# Reading a nanobody interface with SecB, swap by swap

The target is the preprotein translocase subunit SecB from Companilactobacillus: MKLNGYSIKDLEYTKEKNRLEKYDSGFQYSPSVGVDFKENKSIVTLKISLKDGSSRFGVKLVIQGQFDISESLSKSGEDAIAEAMFVNGTAILFPYARSVISMITGLDSSSTVLLPTINTTELWENYSDKSKNNGK

The binder, a nanobody, starts as: ELQLVESGGGLVQAGGSLTVSCAASGRTSGIILSGWSRQAPGKERELVAGIFDNGEPIYADTVKGRFTISRDNAKNTLYLQMNSLKPEDTAMYYCAAVKLYRDASDTTYWGQGTQVTVSG

Backbone model:
């Protein structure tokens, strides 16, 4: 798979206490995947919420990556394609999300914030189970 | 490499308005975030406003509704319109541009700054 580009769909950076009360503590992220099996393209959407440990600021980010599905991957079954886009596509997109947050916090004199490492394989198992259950 | 030059700073009365500009020259490709930070004497640098390559702006809470960031891509120039200025807005205003590379590394370039002083 190949990342062709990404776009920021939504962004909040706030130090206001009333807005920060709406943030969960720490770091949360939620990937989702759309696949066009006919055109062998995919969109990976990554929603991130971060509240600084001392509750001085919060960041919410929605970032999308546009991907081409390789010829070899396109020959897999649809579930295998969706898993690869969710797991590997998120892993490719996540460093860009980290950089966006680093850029914003770096322009502010607050300490630069780096997102922690993530386990996208484990998250895929939870995501796919919910999709199957919701389909019933 | 990429160079940033600010202009338009000066002395203004409280309640007044001022526009500062930042001209980018050199290797301008790959800029994904441009913005303004400010630093008052004895204080830490703080974000004022930024604008991403897709046009999405961000603002510090203290300037929302008073300041507007904009970009003229044809002139490679970033603008900050500052209205309803307060003495607390007095600072050196620095232009910044952030390049993002294919390996997701980034580099920030800074201008030399332009002084904004709000009296009264």
């Amino acid at each position: 798979m190949k990342l062709n580009g990404y776009s920021i769909k939504d962004l909040e950076y706030t130090k206001e206490k009333n807005r920060l009360e709406k943030y969960d503590s720490g770091f949360q992220y939620s990937p989702s995947v759309g696949v066009d099996f006919k055109e062998n393209k995919s969109i990976v959407t990554l929603k991130i919420s971060l509240k600084d440990g001392s509750s001085r600021f919060g960041v919410k980010l929605v970032i999308q990556g546009q991907f081409d599905i390789s010829e070899s991957l396109s020959k897999s079954g649809e579930d295998a394609i969706a898993e690869a886009m969710f797991v590997n596509g998120t892993a490719i997109l996540f460093p860009y999300a980290r950089s966006v947050i680093s850029m914003i916090t770096g322009l502010d004199s607050s300490s630069t914030v780096l997102l922690p490492t993530i386990n996208t394989t484990e998250l895929w198992e939870n995501y796919s189970d919910k999709s199957k259950n919701n389909g019933k | 490499e990429l160079q940033l030059v600010e202009s338009g700073g000066g002395l203004v009365q409280a309640g007044g308005s001022l526009t500062v500009s930042c001209a980018a020259s050199g290797r301008t490709s790959g800029i994904i975030l441009s913005g303004w930070s400010r630093q008052a004497p004895g204080k830490e640098r703080e974000l004022v406003a930024g604008i991403f390559d897709n046009g999405e702006p961000i603002y510090a809470d203290t300037v929302k509704g008073r300041f507007t960031i904009s970009r003229d891509n044809a002139k490679n120039t970033l603008y900050l319109q500052m209205n309803s200025l307060k003495p607390e807005d007095t600072a050196m205003y620095y232009c910044a541009a952030v390049k993002l590379y294919r390996d997701a590394s980034d580099t920030t370039y800074w201008g030399q700054g332009t002084q904004v002083t709000v009296s009264g």

The site on SecB joins a strand, from Tyr6 to Thr14, and a helix, from Pro95 to Leu107. Together they present a largely hydrophobic surface, with target Met103 surrounded by the binder's CDR1 and CDR3. CDR2 lies along the strand, while the framework meets the end of the helix and the nearby loops.

Every structure and every change in binding described here is computed, with none measured in the laboratory. Residues are numbered sequentially along each chain, without an antibody numbering scheme. All swaps are in the binder, and each candidate is compared with the working design, the best one so far.

## 1. Ile58Ala + Thr108Ile

Q: In CDR2, Ile58 rests against target Leu11 and Ile104. In CDR3, Thr108 only grazes target Leu107. What happens if the first shrinks and the second becomes hydrophobic?

A: The pair is predicted to be strongly deleterious. The binder can no longer be placed reliably, so there are no new contacts to read. Alanine may be too short to cover its hydrophobic patch.

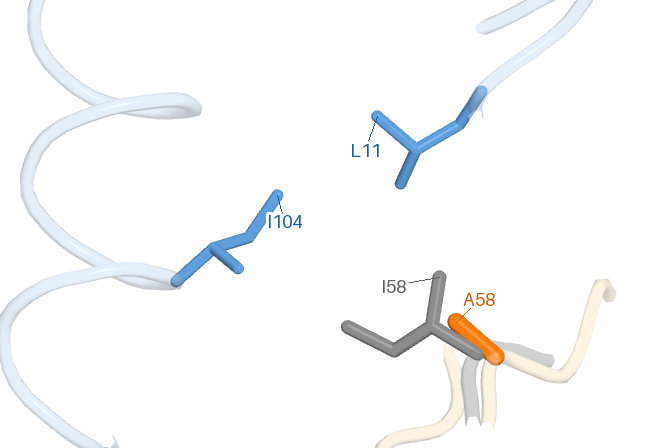
Ile58Ala laid onto the earlier pose, with the old side chain gray, the new one orange, and target Leu11 and Ile104 blue. Only one of the repeated predictions is pictured each time, with dashes for its possible hydrogen bonds; the discussion ignores those that don't recur across predictions.

## 2. Ile32Tyr + Ala96Asp

Q: Ile32 in CDR1 contacts target Met103, and Ala96 in CDR3 just reaches target Leu107. How do a ring and a charge fare here?

A: The prediction is strongly deleterious, with no trustworthy bound arrangement. Burying aspartate near a leucine could be costly, as could burying the tyrosine hydroxyl, and this candidate cannot separate the two.

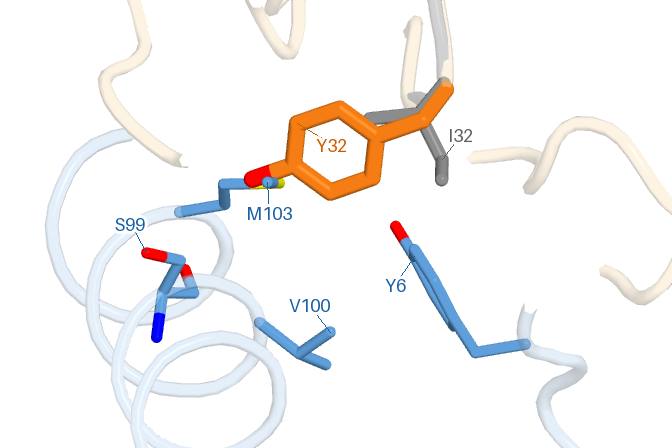
Ile32Tyr laid onto the earlier pose, beside target Tyr6, Ser99, Val100 and Met103.

## 3. Ile32Phe + Asp106Thr

Q: Binder Ile32 and CDR3's Asp106 both lean on target Met103. What do phenylalanine and threonine change?

A: They are predicted to be strongly beneficial, and both enter the working design. Phe32 spans target Tyr6, Ile8, Val100 and Met103, while Thr106 only brushes target Ser99 and Met103. The ring probably helps by bridging strand and helix, though removing a charge beside methionine may also contribute.

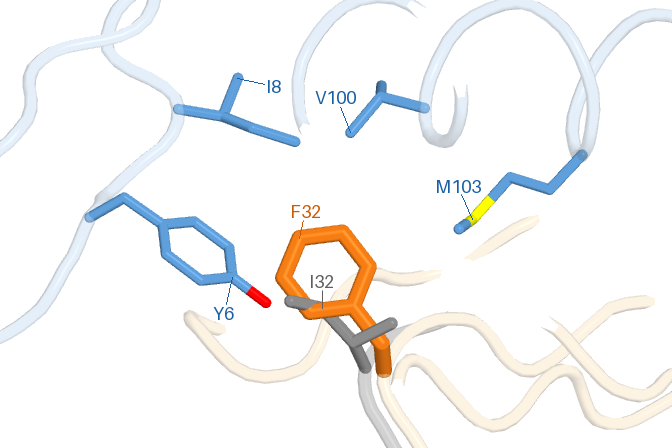
Ile32Phe among target Tyr6, Ile8, Val100 and Met103.

## 4. Tyr59His + Ala104Gly

Q: CDR2's Tyr59 skims target Tyr13. CDR3's Ala104 sits against target Pro95 and Tyr96, its backbone hydrogen-bonded to target Ser99. What follows from making both smaller?

A: A strongly deleterious effect is predicted. His59 has no lasting contact, and Gly104 scarcely meets target Ser99. Binder Asp53 gains a hydrogen bond to target Tyr6, but binder Phe32, Leu100 and Arg102 lose contacts. Glycine plausibly loosens CDR3.

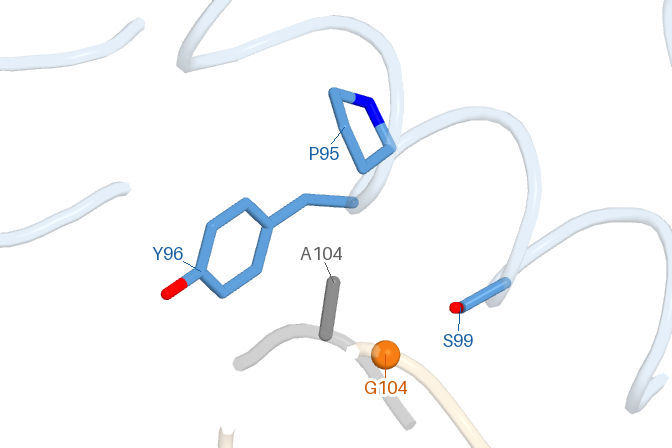
Ala104Gly beside target Pro95, Tyr96 and Ser99.

## 5. Val98Ile + Ala104Gly

Q: Val98 in CDR3 touches target Met103. What if it grows while binder Ala104, against target Pro95 and Tyr96, becomes glycine?

A: This too is predicted to be strongly deleterious. Ile98 extends to target Leu107, but Gly104 again gives up alanine's packing and hydrogen bond. The shared glycine is the likely cause, although it is never tested alone.

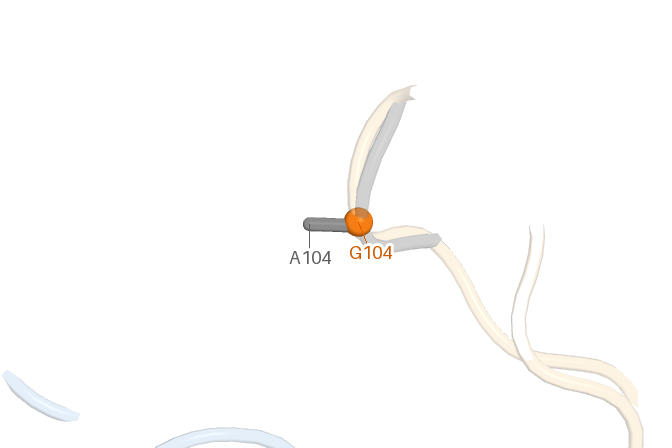
Ala104Gly, with the old binder laid onto the new pose and no target residue near enough to draw.

## 6. Phe32Met + Tyr101Phe

Q: Binder Phe32 bridges the target's strand and helix, while CDR3's Tyr101 lightly touches target Tyr96. What comes of a flexible chain at the first and a lost hydroxyl at the second?

A: The candidate is predicted to be deleterious. Met32 keeps target Tyr6 and Met103 but loses Ile8 and Val100, and Phe101 stays peripheral. Methionine seems to fill the space less fully than a ring.

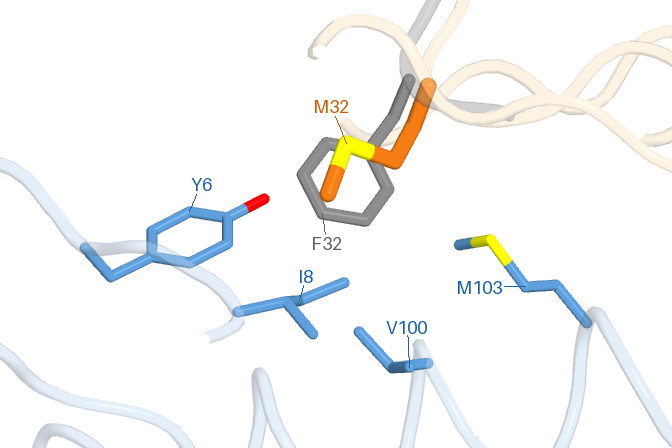
Phe32Met with target Tyr6, Ile8, Val100 and Met103.

## 7. Leu33Asn + Ala104Ile

Q: Leu33 in CDR1 covers target Met103 and Leu107, and binder Ala104 adjoins target Pro95 and Tyr96. How does the interface take an amide and a branched chain?

A: The predicted effect is strongly deleterious, and the binder shifts. Asn33 hydrogen-bonds to target Ser99, but Ile104 leaves alanine's seat and binder Phe32 loses target Tyr6, Ile8 and Val100. The new bonds apparently cannot repay the displaced packing.

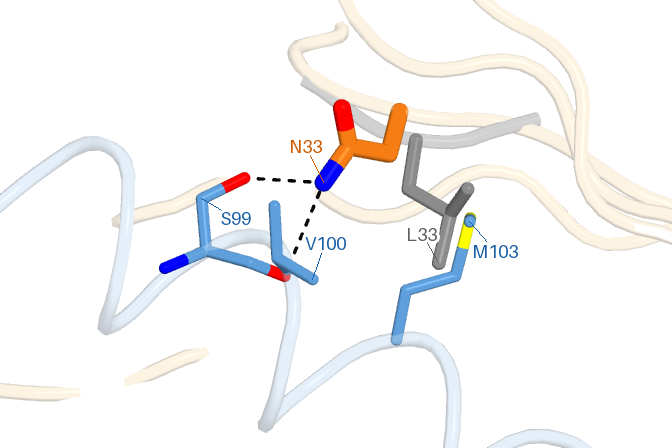
Leu33Asn near target Ser99, Val100 and Met103, with the old binder laid onto the new pose.

## 8. Phe32Met + Phe52Leu

Q: CDR2's Phe52 nestles among target Ile8, Leu11, Val100 and Ile104, sharing Ile8 and Val100 with binder Phe32. What if both rings become nonaromatic hydrophobes?

A: Replacing them is predicted to be strongly deleterious. Leu52 retains only the strand contacts, and neither it nor Met32 reaches target Val100. This suggests that size and shape matter here as well as hydrophobicity.

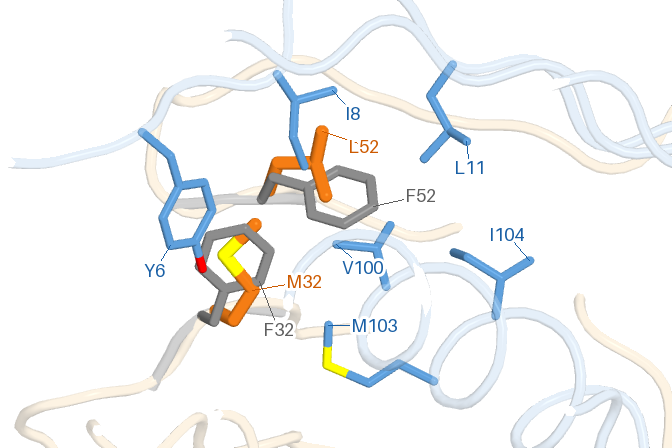
Phe32Met + Phe52Leu amid target Tyr6, Ile8, Leu11, Val100, Met103 and Ile104.

## 9. Val98Tyr + Arg102Phe

Q: Within CDR3, Val98 meets target Met103, and the backbone of Arg102 hydrogen-bonds to target Tyr96. What do aromatic rings do in these places?

A: They are predicted to be strongly deleterious, and no dependable pose emerges. Tyrosine may overcrowd valine's space, but there are no contacts to confirm it.

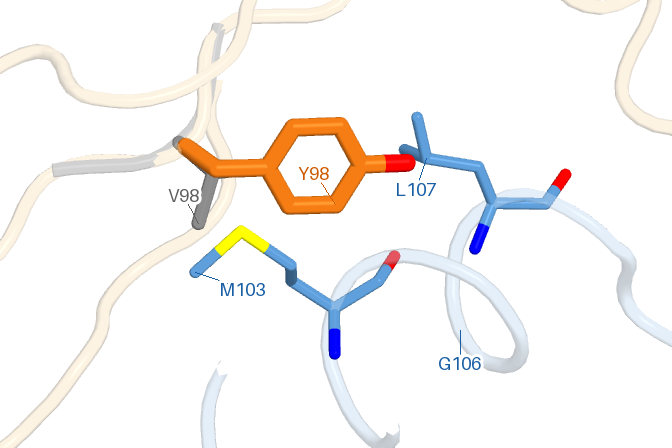
Val98Tyr laid onto the earlier pose, next to target Met103, Gly106 and Leu107.

## 10. Arg102Pro + Thr106Ser

Q: Binder Arg102 holds target Tyr96 through its backbone, and binder Thr106 grazes target Ser99 and Met103. How do proline and serine compare?

A: The prediction is deleterious. Pro102 preserves the hydrogen bond, Ser106 only brushes target Met103, and binder Leu100 loses target Tyr96. Either swap might subtly reshape the loop.

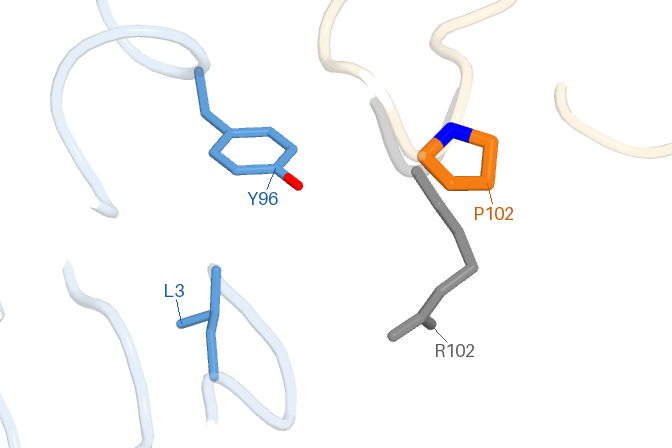
Arg102Pro with target Leu3 and Tyr96.

## 11. Ile58Val + Thr106Phe

Q: Binder Ile58 contacts target Leu11 and Ile104, while binder Thr106 hardly reaches the helix. What results from trimming one and enlarging the other?

A: The combination is predicted to be beneficial and becomes the working design. Val58 keeps only target Leu11, but Phe106 lies across target Ser99, Ser102 and Met103. Binder Leu33 also trades target Leu107 for Ile104. The ring's added coverage probably outweighs the contact valine gives up.

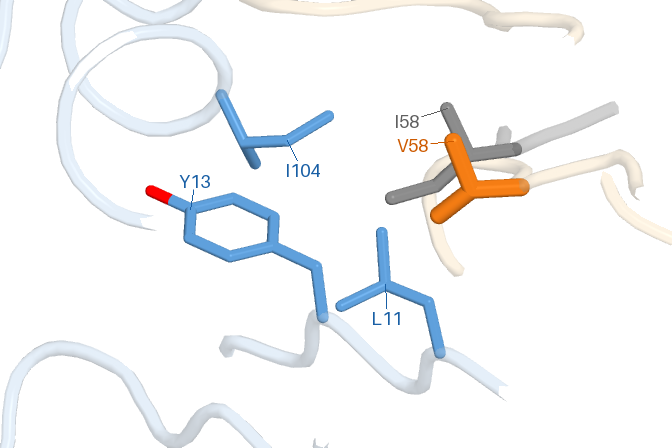
Ile58Val beside target Leu11, Tyr13 and Ile104.

## 12. Leu33Met + Asn54Tyr

Q: Binder Leu33 now rests on target Met103 and Ile104, and CDR2's Asn54 hydrogen-bonds to the backbone of target Ile8. What do longer side chains bring?

A: A deleterious change is predicted. Met33 adds target Leu107, but Tyr54 loses the hydrogen bond and merely skims target Ile8. The strand's backbone seems better served by a small amide.

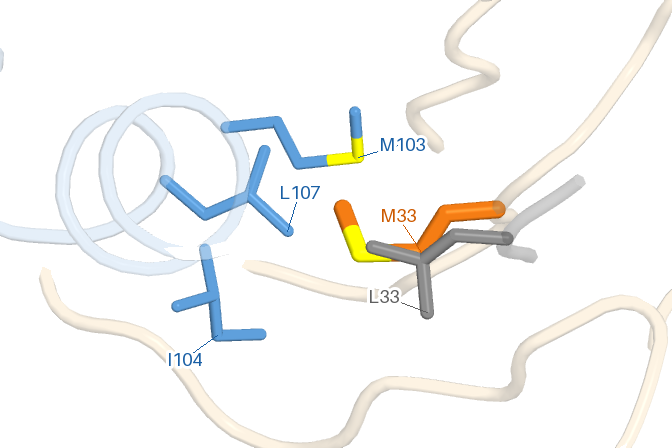
Leu33Met against target Met103, Ile104 and Leu107.

## 13. Phe32Leu + Ala104Phe

Q: Binder Phe32 spans strand and helix, and binder Ala104 abuts target Pro95 and Tyr96. What if the ring moves from the first position to the second?

A: The move is predicted to be deleterious. Leu32 reaches only target Met103, Phe104 finds no partners beyond alanine's, and other CDR3 contacts fall away. The loss of the bridge likely goes uncompensated.

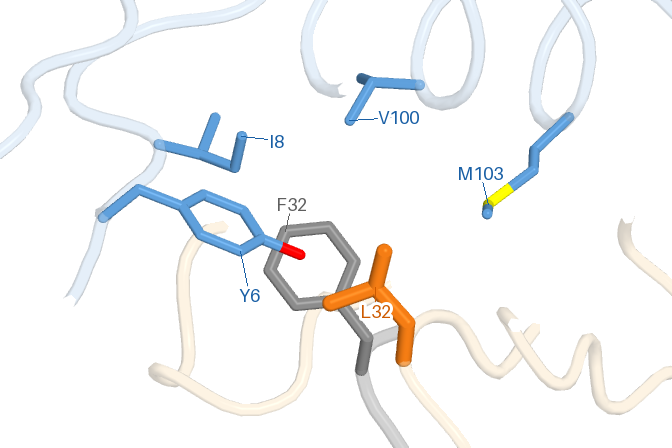
Phe32Leu with target Tyr6, Ile8, Val100 and Met103.

## 14. Phe32Asn + Phe106Asn

Q: Binder Phe32 and Phe106 both touch target Met103, with the hydroxyls of target Tyr6 and Ser99 nearby. How do amides fare in their place?

A: They are predicted to be strongly deleterious. Asn32 hydrogen-bonds to target Tyr6 and Asn106 to target Ser99, but most of the rings' packing disappears. Such bonds compete with water, so they probably return less than the buried hydrophobic surface does.

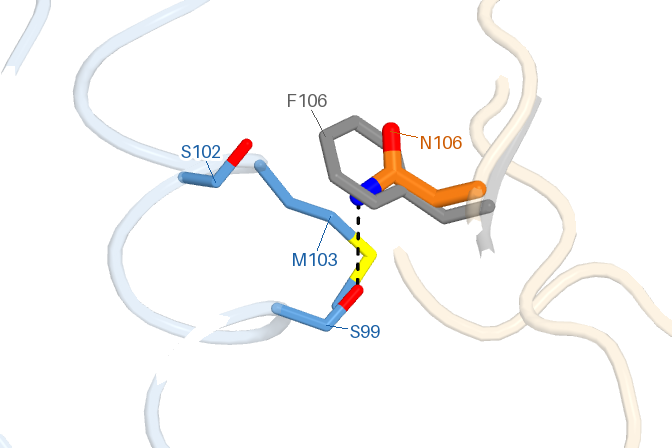
Phe106Asn beside target Ser99, Ser102 and Met103.

## 15. Ser34Leu + Glu56Val

Q: CDR1's Ser34 makes no consistent contact with SecB, and CDR2's Glu56 lies near target Asp10. What happens when both turn hydrophobic?

A: The predicted effect is beneficial, and both swaps join the working design. Val56 settles against target Ile8, while Leu34 stays off the target. Binder Arg45 also regains a backbone hydrogen bond with target Ser109. Exchanging charge repulsion for packing is the likeliest explanation.

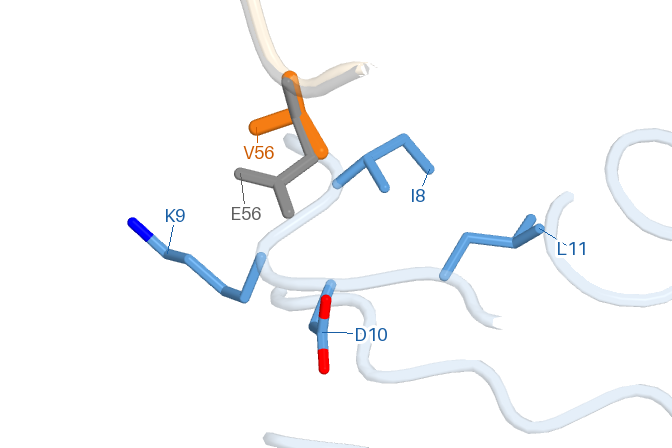
Glu56Val alongside target Ile8, Lys9, Asp10 and Leu11.

## 16. Asn54Asp + Val58Ile

Q: Binder Asn54 bonds to the backbone of target Ile8, and binder Val58 touches target Leu11. What do their close chemical relatives do?

A: This candidate is predicted to be deleterious. Ile58 adds target Tyr13 and Ile104, yet Asp54 loses the hydrogen bond and binder Val56 slips off target Ile8. Asparagine's side chain can donate a hydrogen bond and charged aspartate's cannot, which may be the difference.

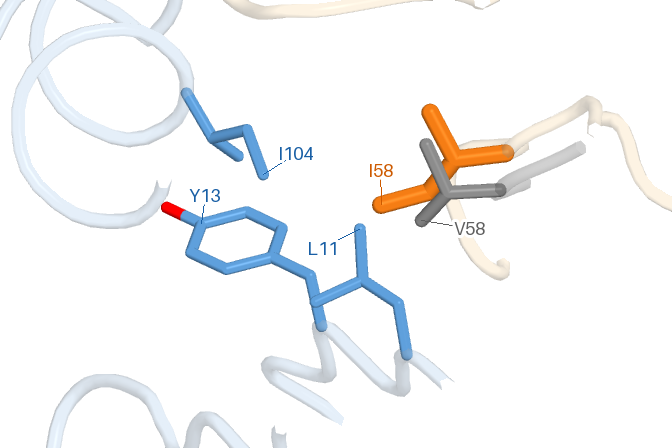
Val58Ile near target Leu11, Tyr13 and Ile104.

## 17. Val56Ile + Leu100Ile

Q: Binder Val56 meets target Ile8, and CDR3's Leu100 lies among target Tyr6, Tyr96 and Met103. What does isoleucine do at both?

A: It is predicted to be neutral, so the working design stands. Ile56 keeps target Ile8, while Ile100 loses only target Tyr96. Both positions appear to tolerate a similar aliphatic chain.

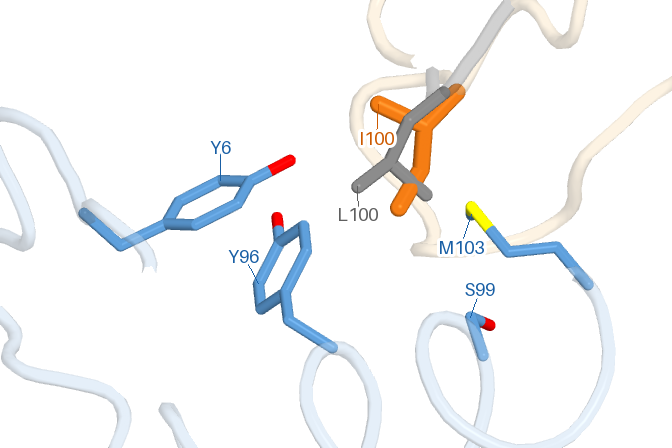
Leu100Ile with target Tyr6, Tyr96, Ser99 and Met103.

## 18. Leu34Ser + Arg102Pro

Q: Binder Leu34 has no stable target partner, and binder Arg102 bonds through its backbone to target Tyr96. What follows from serine and proline?

A: The prediction is neutral, and neither swap is kept. Ser34 stays off the target and Pro102 retains the bond. Unless the two effects cancel, this points to Glu56Val as the useful swap in candidate 15.

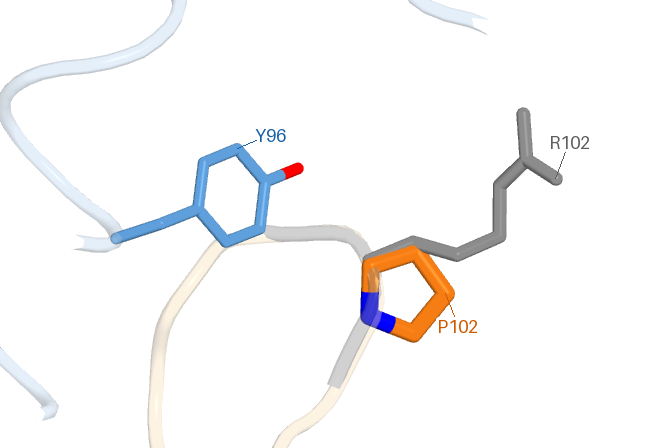
Arg102Pro beside target Tyr96.

## What SecB asks of a binder

The best design overall carries Ile32Phe + Ser34Leu + Glu56Val + Ile58Val + Asp106Phe. Its interface is confidently modelled, and its predicted binding is far better than that of the start.

Its sequence is: ELQLVESGGGLVQAGGSLTVSCAASGRTSGIFLLGWSRQAPGKERELVAGIFDNGVPVYADTVKGRFTISRDNAKNTLYLQMNSLKPEDTAMYYCAAVKLYRDASFTTYWGQGTQVTVSG

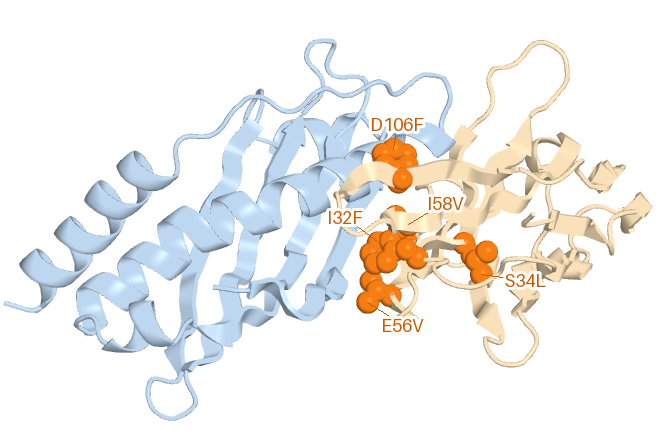
The whole final complex, with the target pale blue, the binder pale orange and side chains that differ from the start as orange spheres.

The predictions favor broad hydrophobic coverage of the target's strand and helix. Phenylalanines at binder positions 32 and 52 bridge the two, and another at 106 covers the helix beside target Met103. Aliphatic chains at binder positions 33, 56, 58, 98 and 100 fill in around them, while alanine at 104 fits closely against target Pro95 and Tyr96.

The favored polar contacts mostly involve backbone atoms. Binder Asn54 bonds to the strand's backbone, and the CDR3 backbone bonds to target Tyr96 and Ser99. Framework Ser37, Arg45 and Asp61 add further hydrogen bonds, though no candidate tests them.

Because the swaps come in pairs, the cautions are inferences. The predictions disfavor replacing the binder's interface rings with aliphatic or polar chains, putting glycine at its position 104, and giving up its amide at 54. They also argue against an acid facing target Asp10, or a charge buried near target Leu107. On this surface, a new hydrogen bond is not expected to make up for lost hydrophobic packing.